# A nanobody against a TPR protein, edit by edit

The target was a TPR repeat-containing protein, or possibly one domain of it, from unclassified candidate division NC10.

Target sequence: MSTRDQYYHQGLAHFARRESDQAIAAFTRAIELDESYADAYLALAQSYDQKGMIDDAITTIKRAIALNPKEPLYHTSLSVLYRKKGMIPEAEAEMAQAMALQRGS

Starting nanobody (VHH), 117 residues: EVQLVESGGGLVQPGGSLRLSCVGSGRGVSDYILGWYRQAPGQEPEFLARIDRGLDTLYADSVKGRFTISRDLAKSTVYLQMDYLKPEDTAVYYCNAFNRQPFTFAWGQGTQVTVSS

Folding the sequences together gives this model.
Amino acid sequence: MSTRDQYYHQGLAHFARRESDQAIAAFTRAIELDESYADAYLALAQSYDQKGMIDDAITTIKRAIALNPKEPLYHTSLSVLYRKKGMIPEAEAEMAQAMALQRGS
Amino acid sequence: EVQLVESGGGLVQPGGSLRLSCVGSGRGVSDYILGWYRQAPGQEPEFLARIDRGLDTLYADSVKGRFTISRDLAKSTVYLQMDYLKPEDTAVYYCNAFNRQPFTFAWGQGTQVTVSS
């Protein structure tokens, strides 16, 4: 198991305990080791969301989308974040994209 | 809500074996990726192994070849067979369930494993 994966799993454990700062640090370390680690950006976005830092979560999940634009989960995650900010047309567009991608799988 | 209950911990001599069990309950638990972590006092949690619904496994290098994860989908149970135990394996062992959608990580209460002569 790679060093980036070790930090990713450490971050998941902290996330589960709602130790958001430690989770953010661990996921950031995984990204520093591999900037193409799309799932680490998803997990980092979830950790920002856990802290109520919705703008940072949105910025972060968009990086996951840039790395893997065909992953439906990243679009559903962004849709949820947009809803939390009251950006309903944007949330609906991301959900529609996620559904289209699931049908194409 | 997913709930996890670990069992099978105890005191064992170096070189011995233990089998941990974890029973999951709650909606959708059969779809979760199940796994095991451990934590010794003063240390970060350590990932050990995971197994998905398709029975694909991943092991940490520290336990590969000594530990075996398995699951029984019908019983919603995950197992950790631990062989050739060493004093450094002493820790609280936690069962976990992970799902990426929605992003969810559930954690059990833990079971103590102590390896000592």

All the structures and binding changes described here are computational predictions, not observations. Numbering runs sequentially along each chain, with no antibody scheme.

The site was mostly helical. The binder's framework residues Y37, Q39, E44, P45, F47 and W107 lay along the target's stretch from H9 to R17, while its L58 and D61 met the target's M1. From CDR3, F103 and F105 covered a largely hydrophobic patch around the target's L12, and R100 reached the target's D39.

Each design edited the incumbent, the best binder so far, and was compared with it.

## CDR3 and the hydrophobic patch

With R100→L, F103→Y and F105→Y present, the binder's predicted hold on the target loosened sharply. R100 had formed a salt bridge with the target's D39, which leucine cannot do. F103 had nestled among the target's L12, F15, L42, A43 and Q46, and F105 against L12 and A16. Added hydroxyls may be costly on such a surface, but no reliable bound structure emerged to check.

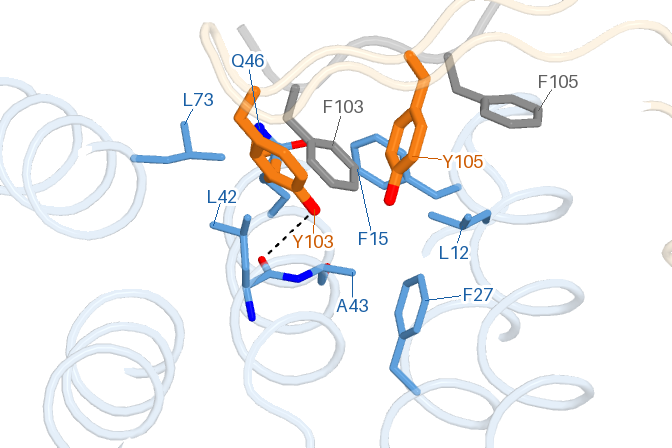
F103→Y and F105→Y near the target's L12, F15 and L42, with old side chains in gray, new ones in orange and target residues in blue. The close-ups each come from a single predicted structure, whose polar contacts are dashed; the discussion ignores those that don't recur across predictions.

As for F98→E, F103→Y and F105→L, the binder was predicted to bind far worse. F98 had only grazed the target's Y8 and L12. The edits put a charge beside that greasy surface, made one ring more polar and removed another. The modelled complex was too uncertain to separate these effects.

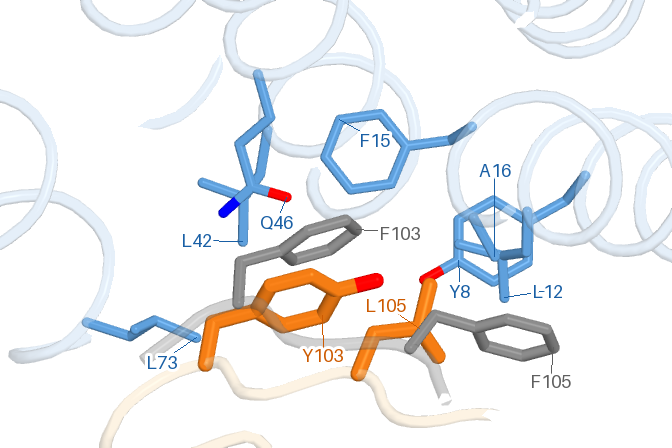
F103→Y and F105→L with the target's L12, F15, A16 and L42.

For R100→Y, Q101→Y and F103→N, computed binding suffered badly, and the binder could not be placed with confidence. R100 and Q101 had both leaned on the target's L73. Tyrosines might do likewise, but cannot supply arginine's charge, and asparagine offers little of phenylalanine's nonpolar surface.

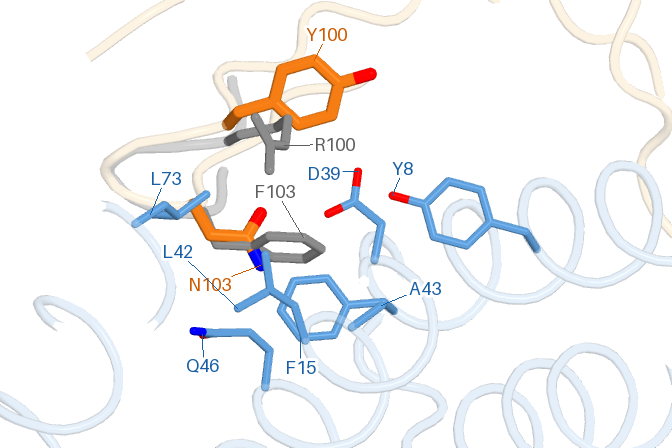
F103→N and R100→Y, laid onto the incumbent's pose, by the target's F15, D39 and L42.

Given L58→Y, F103→S and F105→I, the expected grip was much weaker. L58, in CDR2, had rested on the target's M1. There was no dependable structure to inspect, but losing both rings plausibly left the patch around the target's L12 poorly covered.

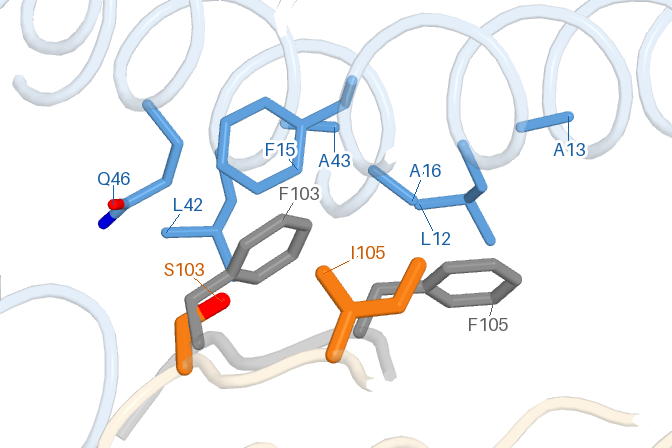
F103→S and F105→I, laid onto the incumbent's pose, with the target's L12, F15 and A16.

## The edges of the site: D39 and M1

The design with Y59→F, F98→L and R100→Y ended up binding worse in the prediction. Position 59 still just brushed the target's M1, and L98 its L12. The clearest change was at 100, where the salt bridge and the packing on the target's L73 gave way to glancing contacts with its Y8, D39, L42 and L73. The missing charge pair is a likely, though not isolated, cause.

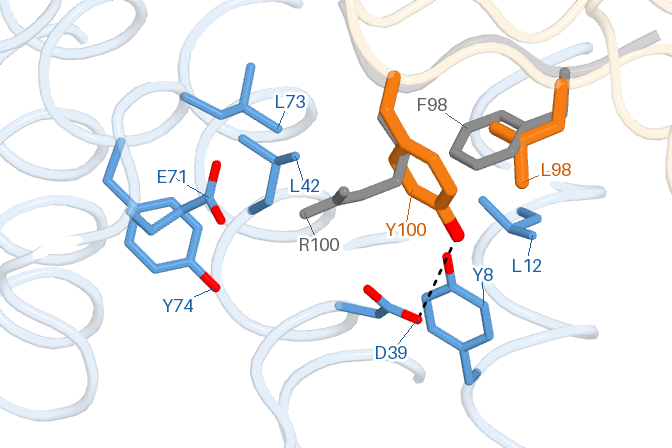
R100→Y and F98→L near the target's Y8, D39, L42 and L73.

With D31→N, D56→N and L58→E, predicted binding was essentially unaffected. Positions 31 and 56 had no lasting contact with the target before or after. E58 gave up leucine's packing on the target's M1 and sat near its D5, a like charge, at no evident net cost. The starting design remained the incumbent.

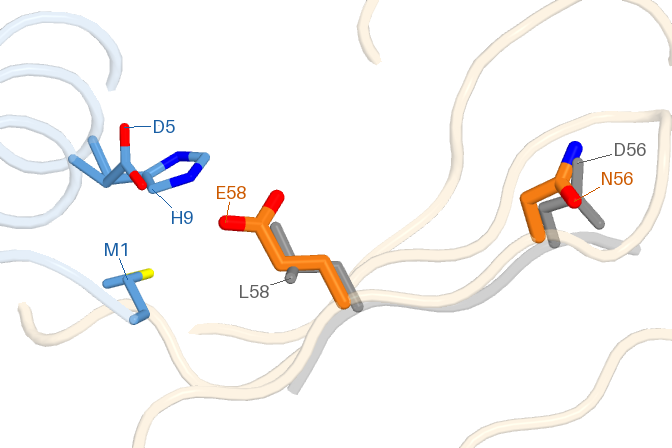
L58→E and D56→N, shown with the target's M1, D5 and H9.

## Around the target's L12

Once Y59→D, F98→Y and F103→D were in place, the modelled hold became far looser. The old residues at 59 and 98 had made only light contacts. Aspartate at 103 would bring a charge against the target's L12, F15 and L42, where shedding water should be expensive. That is an inference, since the binder found no convincing position.

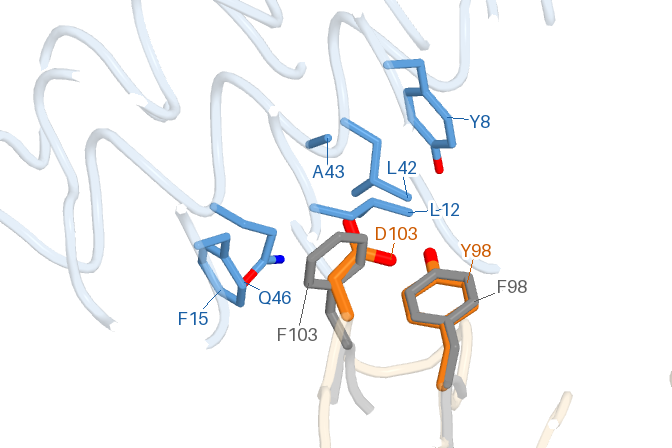
F103→D and F98→Y, laid onto the incumbent's pose, by the target's Y8, L12 and F15.

As for F98→I, Q101→E and F103→I, the computed result was much poorer binding, with no trustworthy complex. Q101→E put a charge where the binder had touched the target's L73. Isoleucine kept 103 hydrophobic, but a short, branched side chain may not span the patch as a flat ring does.

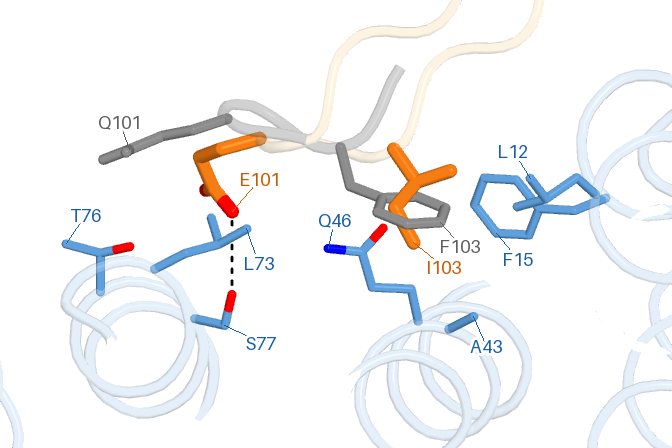
F103→I and Q101→E with the target's L12, F15, Q46 and L73.

## CDR2 and the target's H9

For Y32→W, L58→E and P102→Y, predicted binding improved greatly. E58 now lay against the target's M1 and H9 and hydrogen-bonded to H9, though it was still close to D5. The binder's F105 gained the target's F15. Meanwhile, the binder's Y37 lost its packing and a hydrogen bond to H9, and Q101 left the target's L73.

Neither 32 nor 102 touched the target steadily, before or after. Since L58→E had already appeared in a neutral design, it cannot simply take the credit. Replacing proline may have let CDR3 settle differently. All three edits were carried forward in the new incumbent.

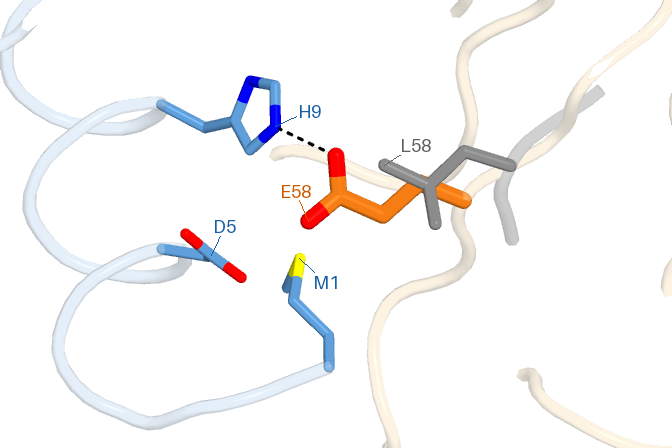
L58→E beside the target's M1, D5 and H9.

## The rings at 103 and 105, and their neighbours

With Y59→Q, F103→W and F105→H present, the predicted hold stayed about the same. W103 met the same target residues as phenylalanine, suggesting room for a larger ring. H105 kept the target's F15 and A16 but lost L12. Q59 no longer brushed the target's M1, and the binder's W107 lost a contact with A16. The edits were not kept.

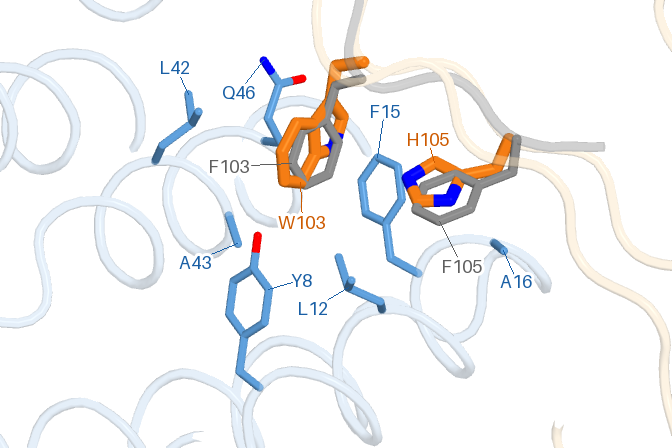
F103→W and F105→H among the target's L12, F15, A16 and L42.

The binder carrying E58→R, F103→Y and F105→L was expected to bind far worse. Arginine replaced a hydrogen-bond acceptor at the target's H9, and leucine replaced the ring over its L12, F15 and A16. The new contacts could not be resolved. Given that tryptophan had fitted at 103, any trouble with tyrosine may lie in its hydroxyl more than its size.

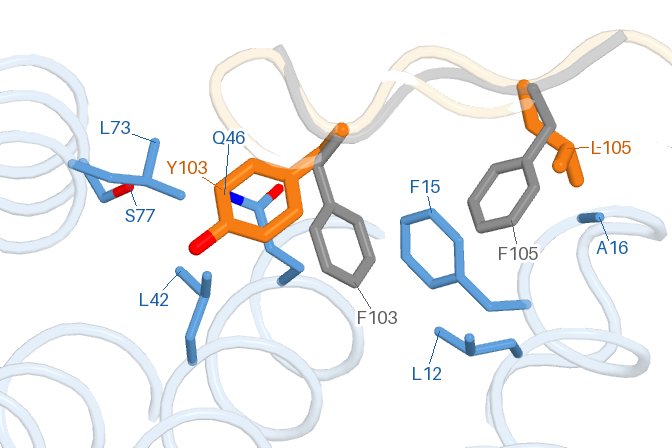
F103→Y and F105→L, laid onto the incumbent's pose, with the target's L12, F15 and L42.

In the case of E58→W, R100→Y and F103→Y, modelled binding fell steeply, leaving no credible placement. The design gave up the glutamate that bonded to the target's H9 and the arginine that paired with its D39. Aromatic bulk apparently did not compensate, even with F105 intact.

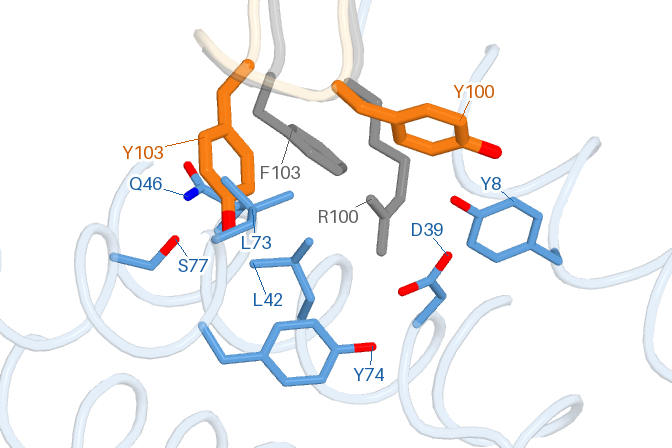
F103→Y and R100→Y, laid onto the incumbent's pose, near the target's D39, L42 and Q46.

Under F98→L, R100→M and F103→G, the computed grip slackened severely, and the binder's position became uncertain. F98 had no steady target contact in this incumbent. Methionine has much of arginine's length but no charge for the target's D39, and glycine leaves no side chain to cover its L12, L42 and A43.

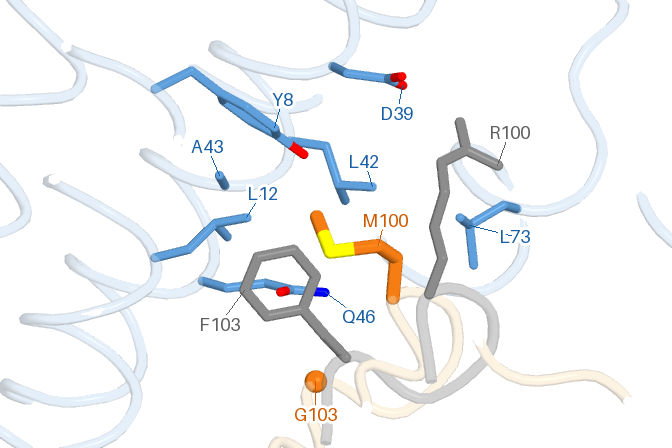
R100→M and F103→G with the target's L12, D39, L42 and A43.

As for E58→R, F98→Y and F105→L, predicted binding came out far worse. R100 and F103 were both retained, so they alone were evidently not enough. Arginine might have paired with the target's D5, but no reliable structure supported that. Losing the ring at 105 or the glutamate's bond to the target's H9 could each have contributed.

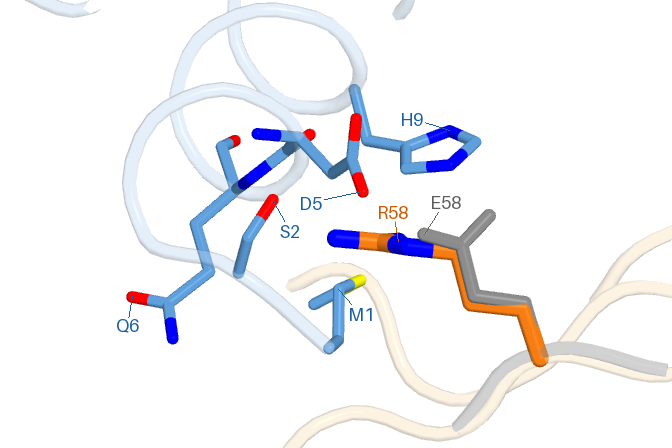
E58→R, laid onto the incumbent's pose, beside the target's M1, D5 and H9.

For E58→N, F98→R and F103→Y, binding deteriorated heavily in the prediction, and the contacts were unreadable. Asparagine shortened the reach toward the target's H9, and arginine put a charge in place of a ring that may support CDR3. F103→Y once more accompanied a large loss, though never as the only edit.

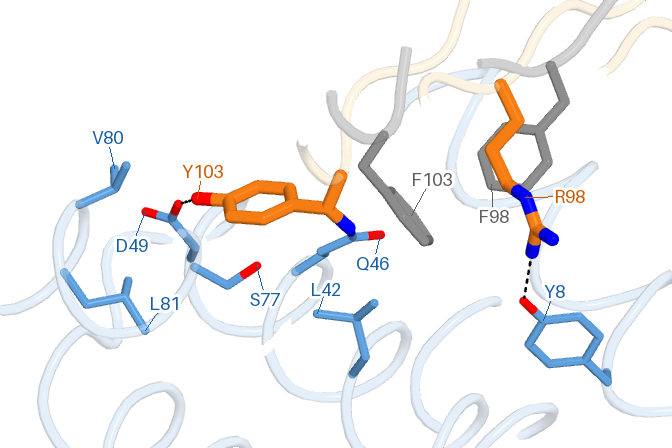
F103→Y and F98→R with the target's Y8, L42 and Q46.

## The target's N-terminus and the binder's CDR3

With E58→Y, N99→L and T104→E in place, the predicted hold tightened. Y58 kept the packing on the target's M1, dropped the contacts with H9 and removed the like charge near D5. The binder's Y37 packed on H9 again, and its R50 gained a hydrogen bond to it. Positions 99 and 104 made no steady target contact either way. Relief of repulsion may have helped, but indirect effects through CDR3 are also possible. This design became the incumbent.

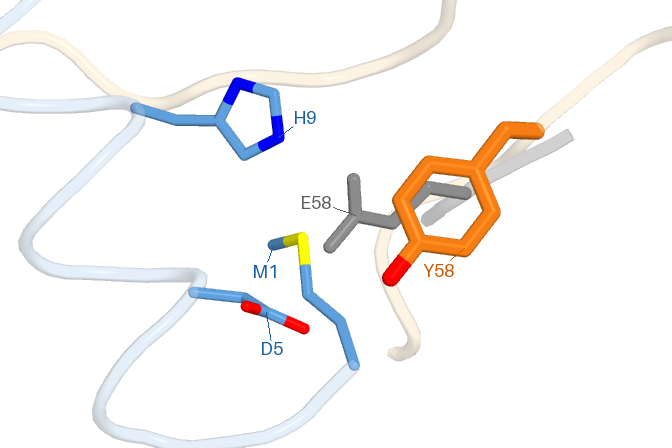
E58→Y beside the target's M1, D5 and H9.

The binder with R100→G, Y102→R and F105→V was computed to bind far worse, with no dependable bound structure. In the incumbent, R100 bridged both D39 and E71 of the target, and glycine can do neither. Valine offers much less cover for the target's L12, F15 and A16. Y102 had no steady contact to lose, and the new arginine apparently did not make up the difference.

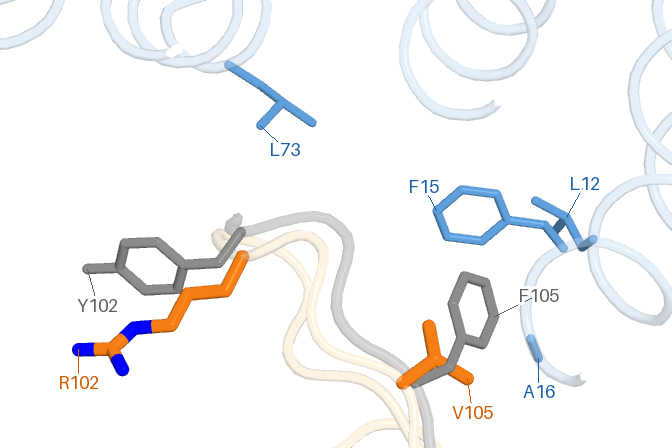
F105→V and Y102→R, laid onto the incumbent's pose, with the target's L12, F15 and A16.

## The whole interface

The best design carried Y32→W, L58→Y, N99→L, P102→Y and T104→E. It was predicted to bind far better than the start, with moderate confidence in the modelled interface.

Final sequence: EVQLVESGGGLVQPGGSLRLSCVGSGRGVSDWILGWYRQAPGQEPEFLARIDRGLDTYYADSVKGRFTISRDLAKSTVYLQMDYLKPEDTAVYYCNAFLRQYFEFAWGQGTQVTVSS

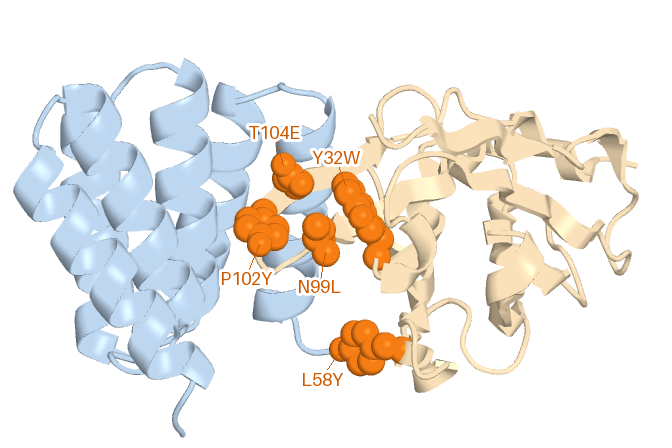
The final complex, with the target in pale blue, the binder in pale orange and side chains that differ from the start as orange spheres.

## What this target wants

Edits always came in groups, so each preference is an inference. The predictions favor a large, nonpolar ring at binder position 103, over the target's L12, F15, L42, A43 and Q46: phenylalanine, or possibly tryptophan. They also favor phenylalanine at 105, with histidine tolerated once, and arginine at 100, facing the target's D39 and E71.

At binder position 58, the predictions favor tyrosine against the target's M1, although leucine and glutamate were workable. The binder's Y37, Q39, E44, P45, F47, R50, D61 and W107 carried the rest of the interface and were never edited. W32, L99, Y102 and E104 came with the predicted gains, but direct contacts do not explain their role.

The predictions argue against tyrosine or small, branched or charged residues at 103, aliphatic side chains at 105, and removing the charge at 100. F98 also looks worth keeping despite its slight contact, since every design that replaced it had weaker predicted binding.